Substitutions in a minibinder against a Pseudomonas DUF1654 protein

The target was a DUF1654 domain-containing protein from Pseudomonas.

Target sequence: MPSPAFTTSKPSSSYESAGRRLQALIAAPSVQKVQAVTVARLDHESPEDWQRLLDEIGETSGVRVETLEGGTVRIGWREYCDA

Starting binder sequence: SYQNFKNTLKLQLIFLKRSGEYGKVVFRSKKGRITLEVVSETTLRVILEDEKGRERVYELDFDDPNIVDKLAKIMVDFMREVGDFNFELVVEPQ

A model of the two together, with the target as the first chain:
Amino acid sequence: MPSPAFTTSKPSSSYESAGRRLQALIAAPSVQKVQAVTVARLDHESPEDWQRLLDEIGETSGVRVETLEGGTVRIGWREYCDA
Amino acid sequence: SYQNFKNTLKLQLIFLKRSGEYGKVVFRSKKGRITLEVVSETTLRVILEDEKGRERVYELDFDDPNIVDKLAKIMVDFMREVGDFNFELVVEPQ
Repeated sequence: MPSPAFTTSKPSSSYESAGRRLQALIAAPSVQKVQAVTVARLDHESPEDWQRLLDEIGETSGVRVETLEGGTVRIGWREYCDA
Repeated sequence: SYQNFKNTLKLQLIFLKRSGEYGKVVFRSKKGRITLEVVSETTLRVILEDEKGRERVYELDFDDPNIVDKLAKIMVDFMREVGDFNFELVVEPQ
């Protein structure tokens, strides 16, 4: 079968698109060095899907999400203690 | 650090699970390549390829509460095996 289908959260297009954009931003070498990024929702991205994505990220142990003035968000996942 | 590496994996797993299609993430170095590939809504495939082209494949369950620890162990063991811990994240959609 050329394209397997599986169930995704709805609406999947906006959610998938926002996640892929964030993933690409996080993959940038400079972001990976500091393990933090500041991002904002794009106008075409669903506010509900955006917030749901941020909630899932923020519930992740070791990952911090801070909502800034104007709806911009800082995501950080660097920890300084290895012991 | 290992925890910072695991935090990176946690984020990538969130994005992979939410890709909606067979998303893919690659960690690449001079000594090898590690590919994380979604094969179904429950299954993550991990493909380890050394510089000689030898491949090893694992499949992990997205619903496993220990998936991050299992994935991290697989990846770190491979990095140790090939002698290089400087793998860089590259996002390669399908």

All structures and binding effects described here were computed, and none was measured.

1. The substitution p.Glu41Asp was predicted to be neutral, leaving the starting design as the incumbent. Neither acidic side chain made a lasting contact with the target from this binder loop, which probably explains why the shortening mattered little.

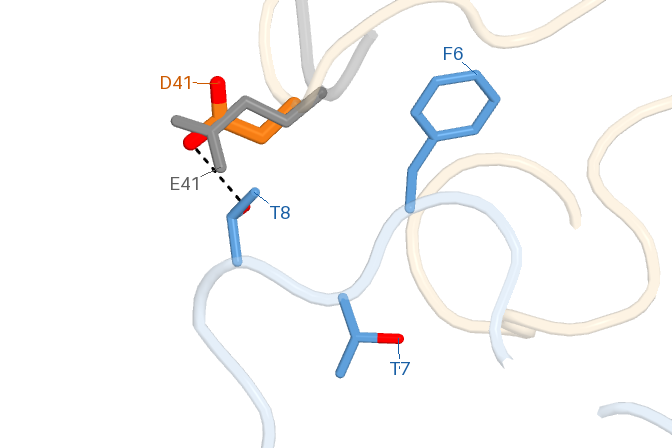
Binder p.Glu41Asp, with the old side chain in gray, the new one in orange, and target Phe6, Thr7 and Thr8 in blue. Here and below, any dashes link polar atoms that lie close in one sampled model; some don't hold up in repeat predictions, and the text doesn't count them.

2. With p.Glu21Leu, in helix 1, the variant ranked level with the incumbent and was not kept. Glutamate had no stable partner on the target, whereas leucine lay against target Arg20. The added contact brought no evident advantage.

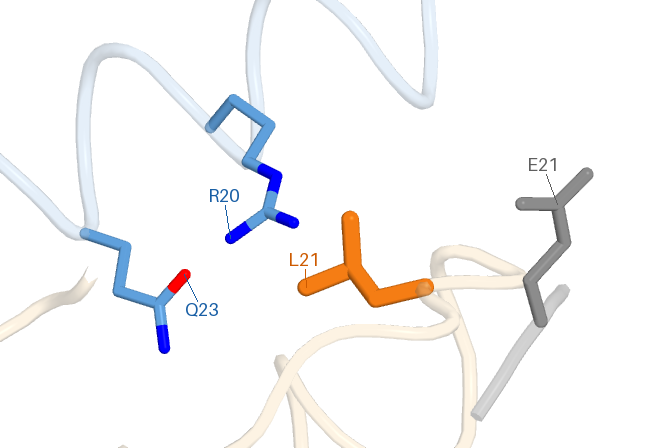
Binder p.Glu21Leu with target Arg20 and Gln23, the old binder superposed on the new pose.

3. The variant p.Leu89Ser scored below the incumbent. Leucine in strand 5 had rested on target Ala27, and with serine the binder could not be placed reliably. A small polar group presumably made a poor replacement at this nonpolar contact.

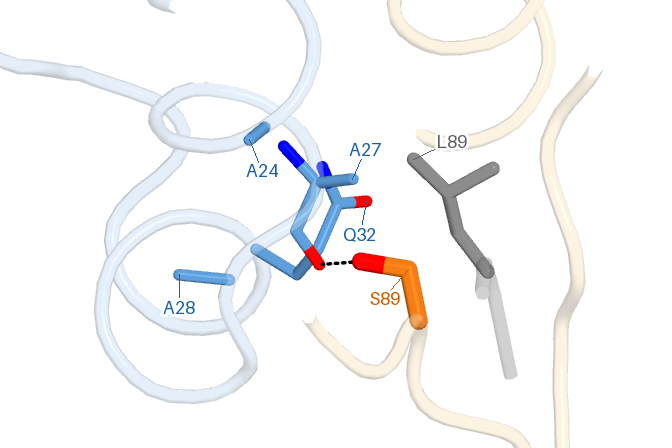
Binder p.Leu89Ser with target Ala24, Ala27, Ala28 and Gln32.

4. Predicted binding was far weaker for p.Leu11Ala. From helix 1, leucine had reached a hydrophobic patch formed by target Ile57, Val63 and Trp77. The variant's binding geometry was uncertain, but alanine's methyl group was probably too small to cover that surface.

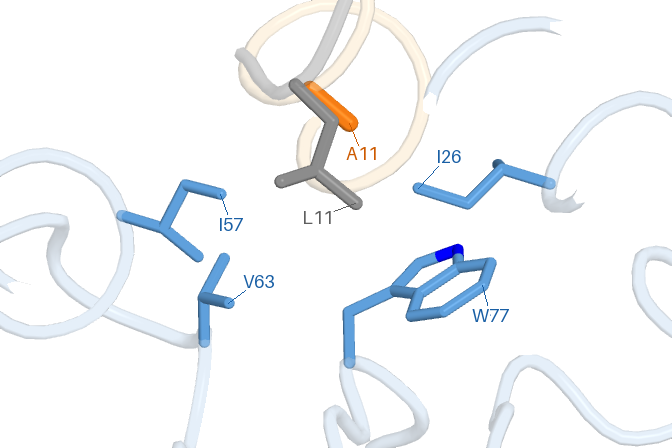
Binder p.Leu11Ala with target Ile26, Ile57, Val63 and Trp77, the variant superposed on the earlier pose.

5. The variant p.Ser19Phe ranked far higher and became the incumbent. Serine in helix 1 had only grazed target Glu16, while phenylalanine settled against target Tyr15, Glu16, Gly19 and Leu53. Binder Leu89 also reached target Gln32. Burial of the ring apparently outweighed losses elsewhere: hydrogen bonds from binder Asn4 to target Gln35 and from binder Arg18 to target Tyr15, and the contact of binder Phe15 with target Ile57.

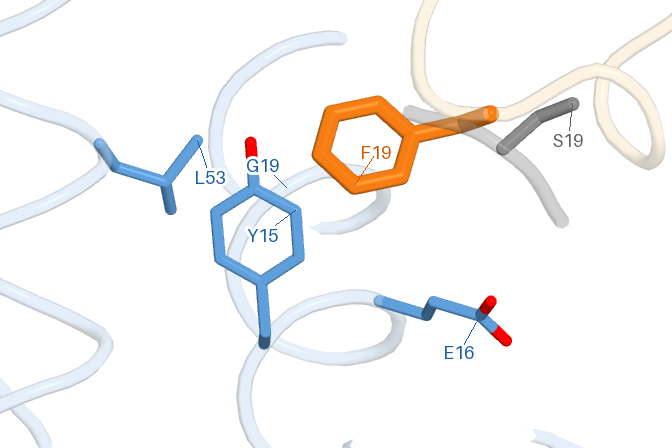
Binder p.Ser19Phe with target Tyr15, Glu16, Gly19 and Leu53.

6. The substitution p.Tyr22Lys was predicted to be deleterious. Tyrosine, at the end of helix 1, had leaned on target Arg20, but lysine found no lasting partner. Binder Phe19 also lost target Leu53, although binder Arg18 regained target Tyr15. Removal of the ring beside the target arginine was a plausible cause.

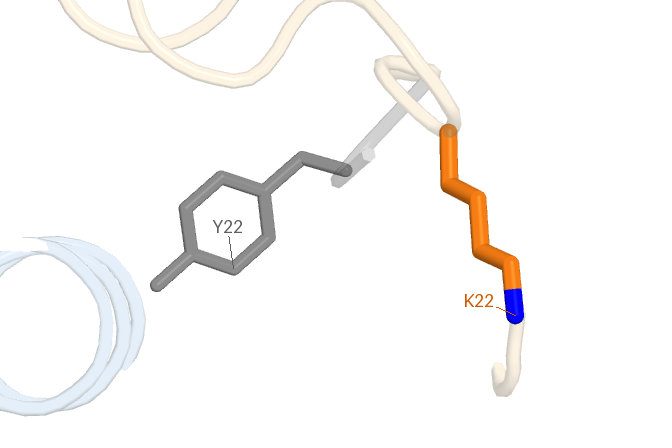
Binder p.Tyr22Lys, the old binder superposed on the new pose, with no target residue near enough to draw.

7. At the same position, p.Tyr22Pro ranked lower than the incumbent. The contact with target Arg20 disappeared again, with no changes elsewhere. Proline can strain a helix, but the missing ring offered an explanation that covered lysine too.

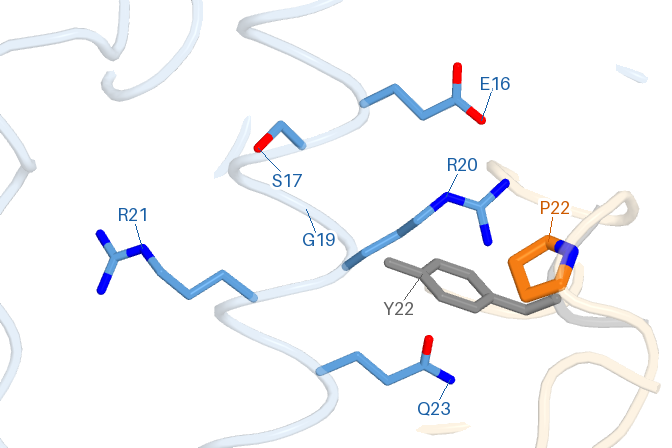
Binder p.Tyr22Pro with target residues including Glu16, Arg20 and Gln23.

8. Predicted binding weakened with p.Arg18Pro. Arginine in helix 1 had formed a salt bridge with target Glu56, whereas proline made no persistent contact. Binder Phe19 and Leu89 also parted from target Leu53 and Gln32, respectively. Both the lost charge and proline's inability to donate a helical hydrogen bond may have contributed.

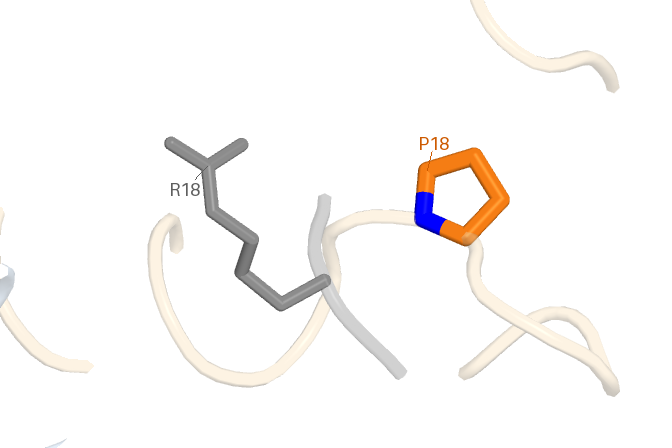
Binder p.Arg18Pro, the old binder superposed on the new pose, with no target residue near enough to draw.

9. The variant p.Arg18Tyr scored below the incumbent. Tyrosine still touched target Glu56 but could not form the salt bridge. Since tyrosine fits a helix much more easily than proline, this suggested that the positive charge itself was useful.

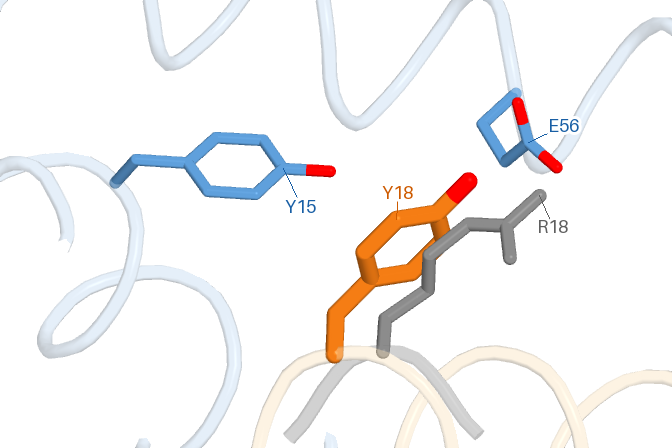
Binder p.Arg18Tyr with target Tyr15 and Glu56.

10. The substitution p.Phe15Gln was predicted to be strongly deleterious. This helix 1 ring had nestled against Gly19, Leu22, Gln23 and Ile26 on a target helix, and no dependable arrangement of the complex emerged without it. Flexible, polar glutamine was probably ill suited to that largely nonpolar surface.

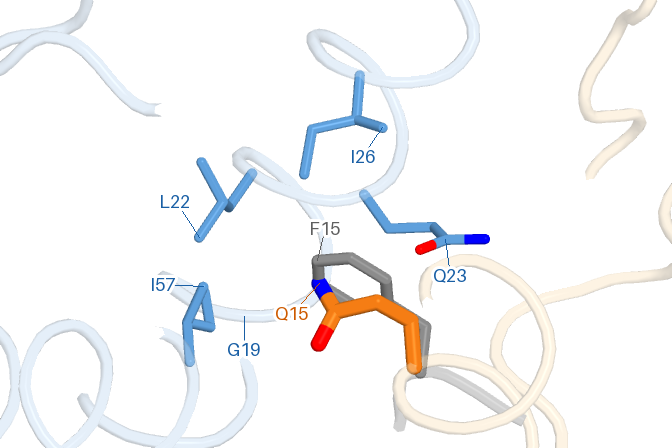
Binder p.Phe15Gln with target Gly19, Leu22, Gln23, Ile26 and Ile57.

11. With p.Phe19Met, the design ranked far lower. Methionine lay against target Arg20 instead of occupying the ring's site among target Tyr15, Glu16, Gly19 and Leu53. The contacts lost in variant 5 returned, while binder Asn4 gave up its backbone hydrogen bond to target Gln35. Taken with the original serine, this implied that the site favored a broad, flat ring and that hydrophobicity alone was insufficient.

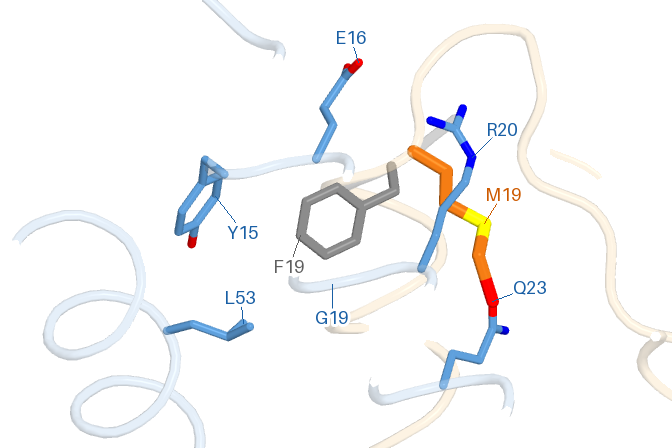
Binder p.Phe19Met with target Tyr15, Glu16, Gly19, Arg20, Gln23 and Leu53.

12. Predicted binding was much weaker for p.Asn7Ile. Asparagine, early in helix 1, had hydrogen-bonded to the backbone of target Gly62 and Trp77. Isoleucine touched both residues but had no polar group to offer them. Nearby, binder Asn4 and Thr8 rearranged their hydrogen bonds, and Asn4 lost target Arg78, so the penalty may have reflected disturbance of the whole polar network.

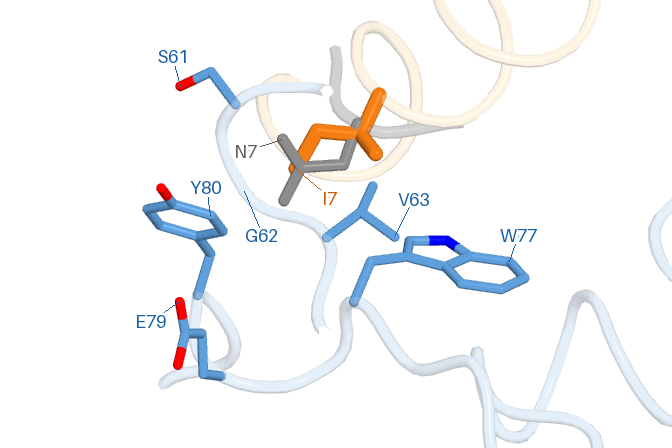
Binder p.Asn7Ile with target residues including Gly62, Val63 and Trp77.

13. The variant p.Tyr22Glu scored below the incumbent. Glutamate formed a salt bridge with target Arg20 but also sat near the negative charge of target Glu16, and binder Phe19 lost target Leu53. Repulsion may have offset the new attraction, though loss of the aromatic ring was the feature shared by every substitution tried here.

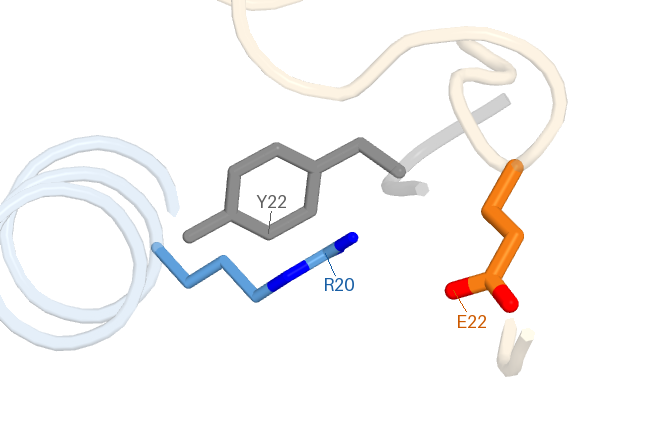
Binder p.Tyr22Glu with target Arg20, the old binder superposed on the new pose.

14. The substitution p.Ile14Phe was predicted to be strongly beneficial and joined p.Ser19Phe in the incumbent. Isoleucine in helix 1 had touched target Glu56 and Thr60, whereas phenylalanine spread across target Leu53, Glu56 and Ile57. Binder Leu11 exchanged target Ile57 for Ile26, and binder Asn7 lost its hydrogen bond to target Gly62. Fuller coverage of the target helix's hydrophobic side chains probably accounted for the gain.

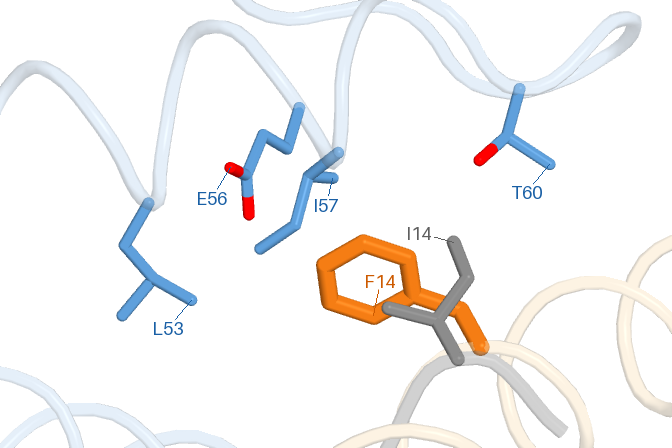
Binder p.Ile14Phe with target Leu53, Glu56, Ile57 and Thr60.

15. Repeated on the new incumbent, p.Arg18Pro ranked far lower. The salt bridge to target Glu56 vanished, and proline only brushed target Tyr15. Binder Phe19 and Tyr22 lost target Leu53 and Arg20, respectively, although binder Phe15 gained target Gly19. These shifts in neighboring turns were consistent with a distorted helix.

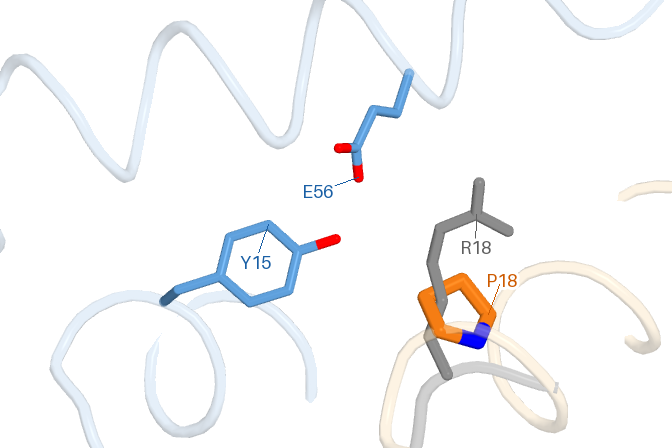
Binder p.Arg18Pro with target Tyr15 and Glu56.

16. The variant p.Gly23Val scored above the incumbent and replaced it. Glycine in strand 1 had made marginal contact with target Arg20, and valine was similarly peripheral at target Gln23. The contacts did not explain the gain, though valine's preference for strands may have steadied the binder's fold. Binder Phe19 lost target Leu53 here too, a reason for caution in blaming earlier declines on that contact.

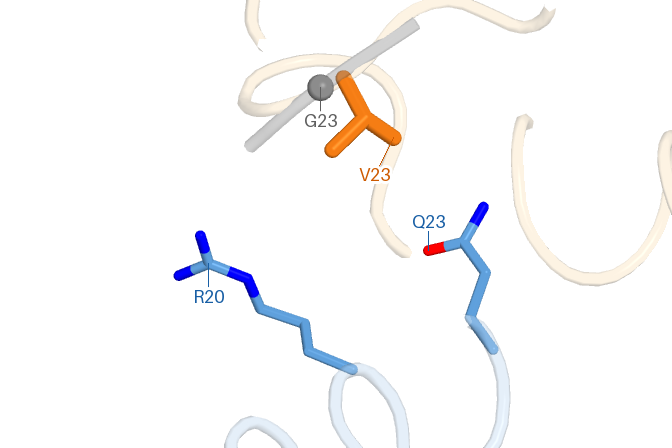
Binder p.Gly23Val with target Arg20 and Gln23.

17. Predicted binding was essentially unchanged by p.Lys10Arg, so the incumbent kept lysine. In helix 1, lysine had lain along target Thr60 and hydrogen-bonded to the backbone and side chain of target Ser61. Arginine merely rested against that serine, suggesting that the bonds were dispensable or compensated for.

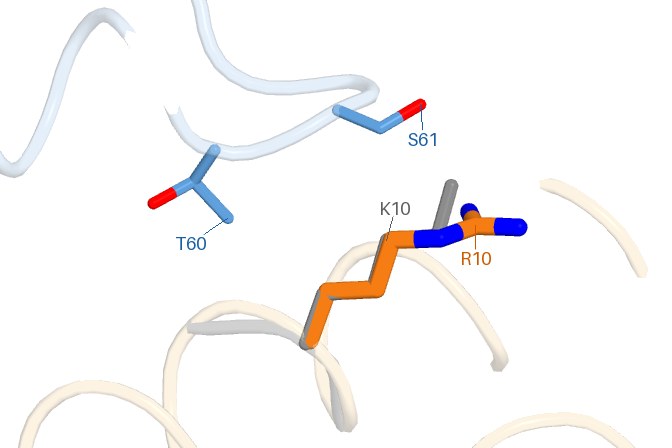
Binder p.Lys10Arg with target Thr60 and Ser61.

The best design overall carried p.Ile14Phe/p.Ser19Phe/p.Gly23Val. It ranked far higher than the starting binder, and its interface was predicted with confidence.

Final binder sequence: SYQNFKNTLKLQLFFLKRFGEYVKVVFRSKKGRITLEVVSETTLRVILEDEKGRERVYELDFDDPNIVDKLAKIMVDFMREVGDFNFELVVEPQ

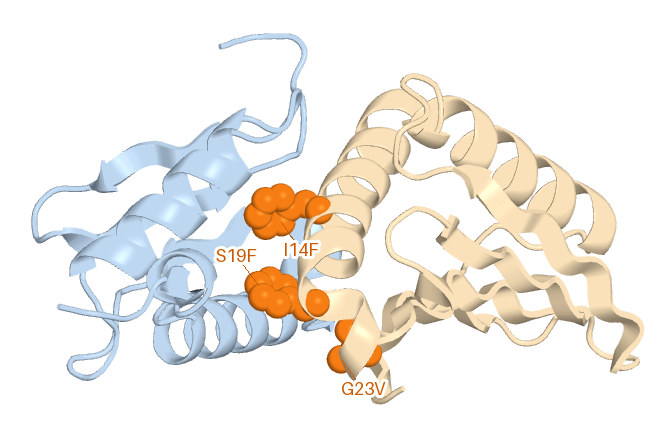
The final complex, with the target in pale blue, the binder in pale orange, and the side chains of p.Ile14Phe/p.Ser19Phe/p.Gly23Val as orange spheres.

For this target, the predictions favored a binder whose first helix presented large nonpolar side chains. Binder Leu11 covered target Ile26, Val63 and Trp77, Phe14 lay on the helix bearing target Leu53 and Ile57, and Phe15 and Phe19 covered the stretch from target Tyr15 to Ile26. Around this core, the preferred binder residues were hydrogen-bonding Asn7 beside the backbone of target Trp77, positively charged Arg18 opposite target Glu56, aromatic Tyr22 against target Arg20, and nonpolar Leu89 on target Ala27. Valine was favored over glycine at binder position 23, despite little direct contact.

The predictions argued against small or polar replacements in the core, methionine in place of the ring at binder position 19, a nonpolar replacement for binder Asn7, and proline in the contact helix. Binder positions 10, 21 and 41 tolerated the substitutions tried. A new contact, even a salt bridge, was not enough by itself to strengthen predicted binding.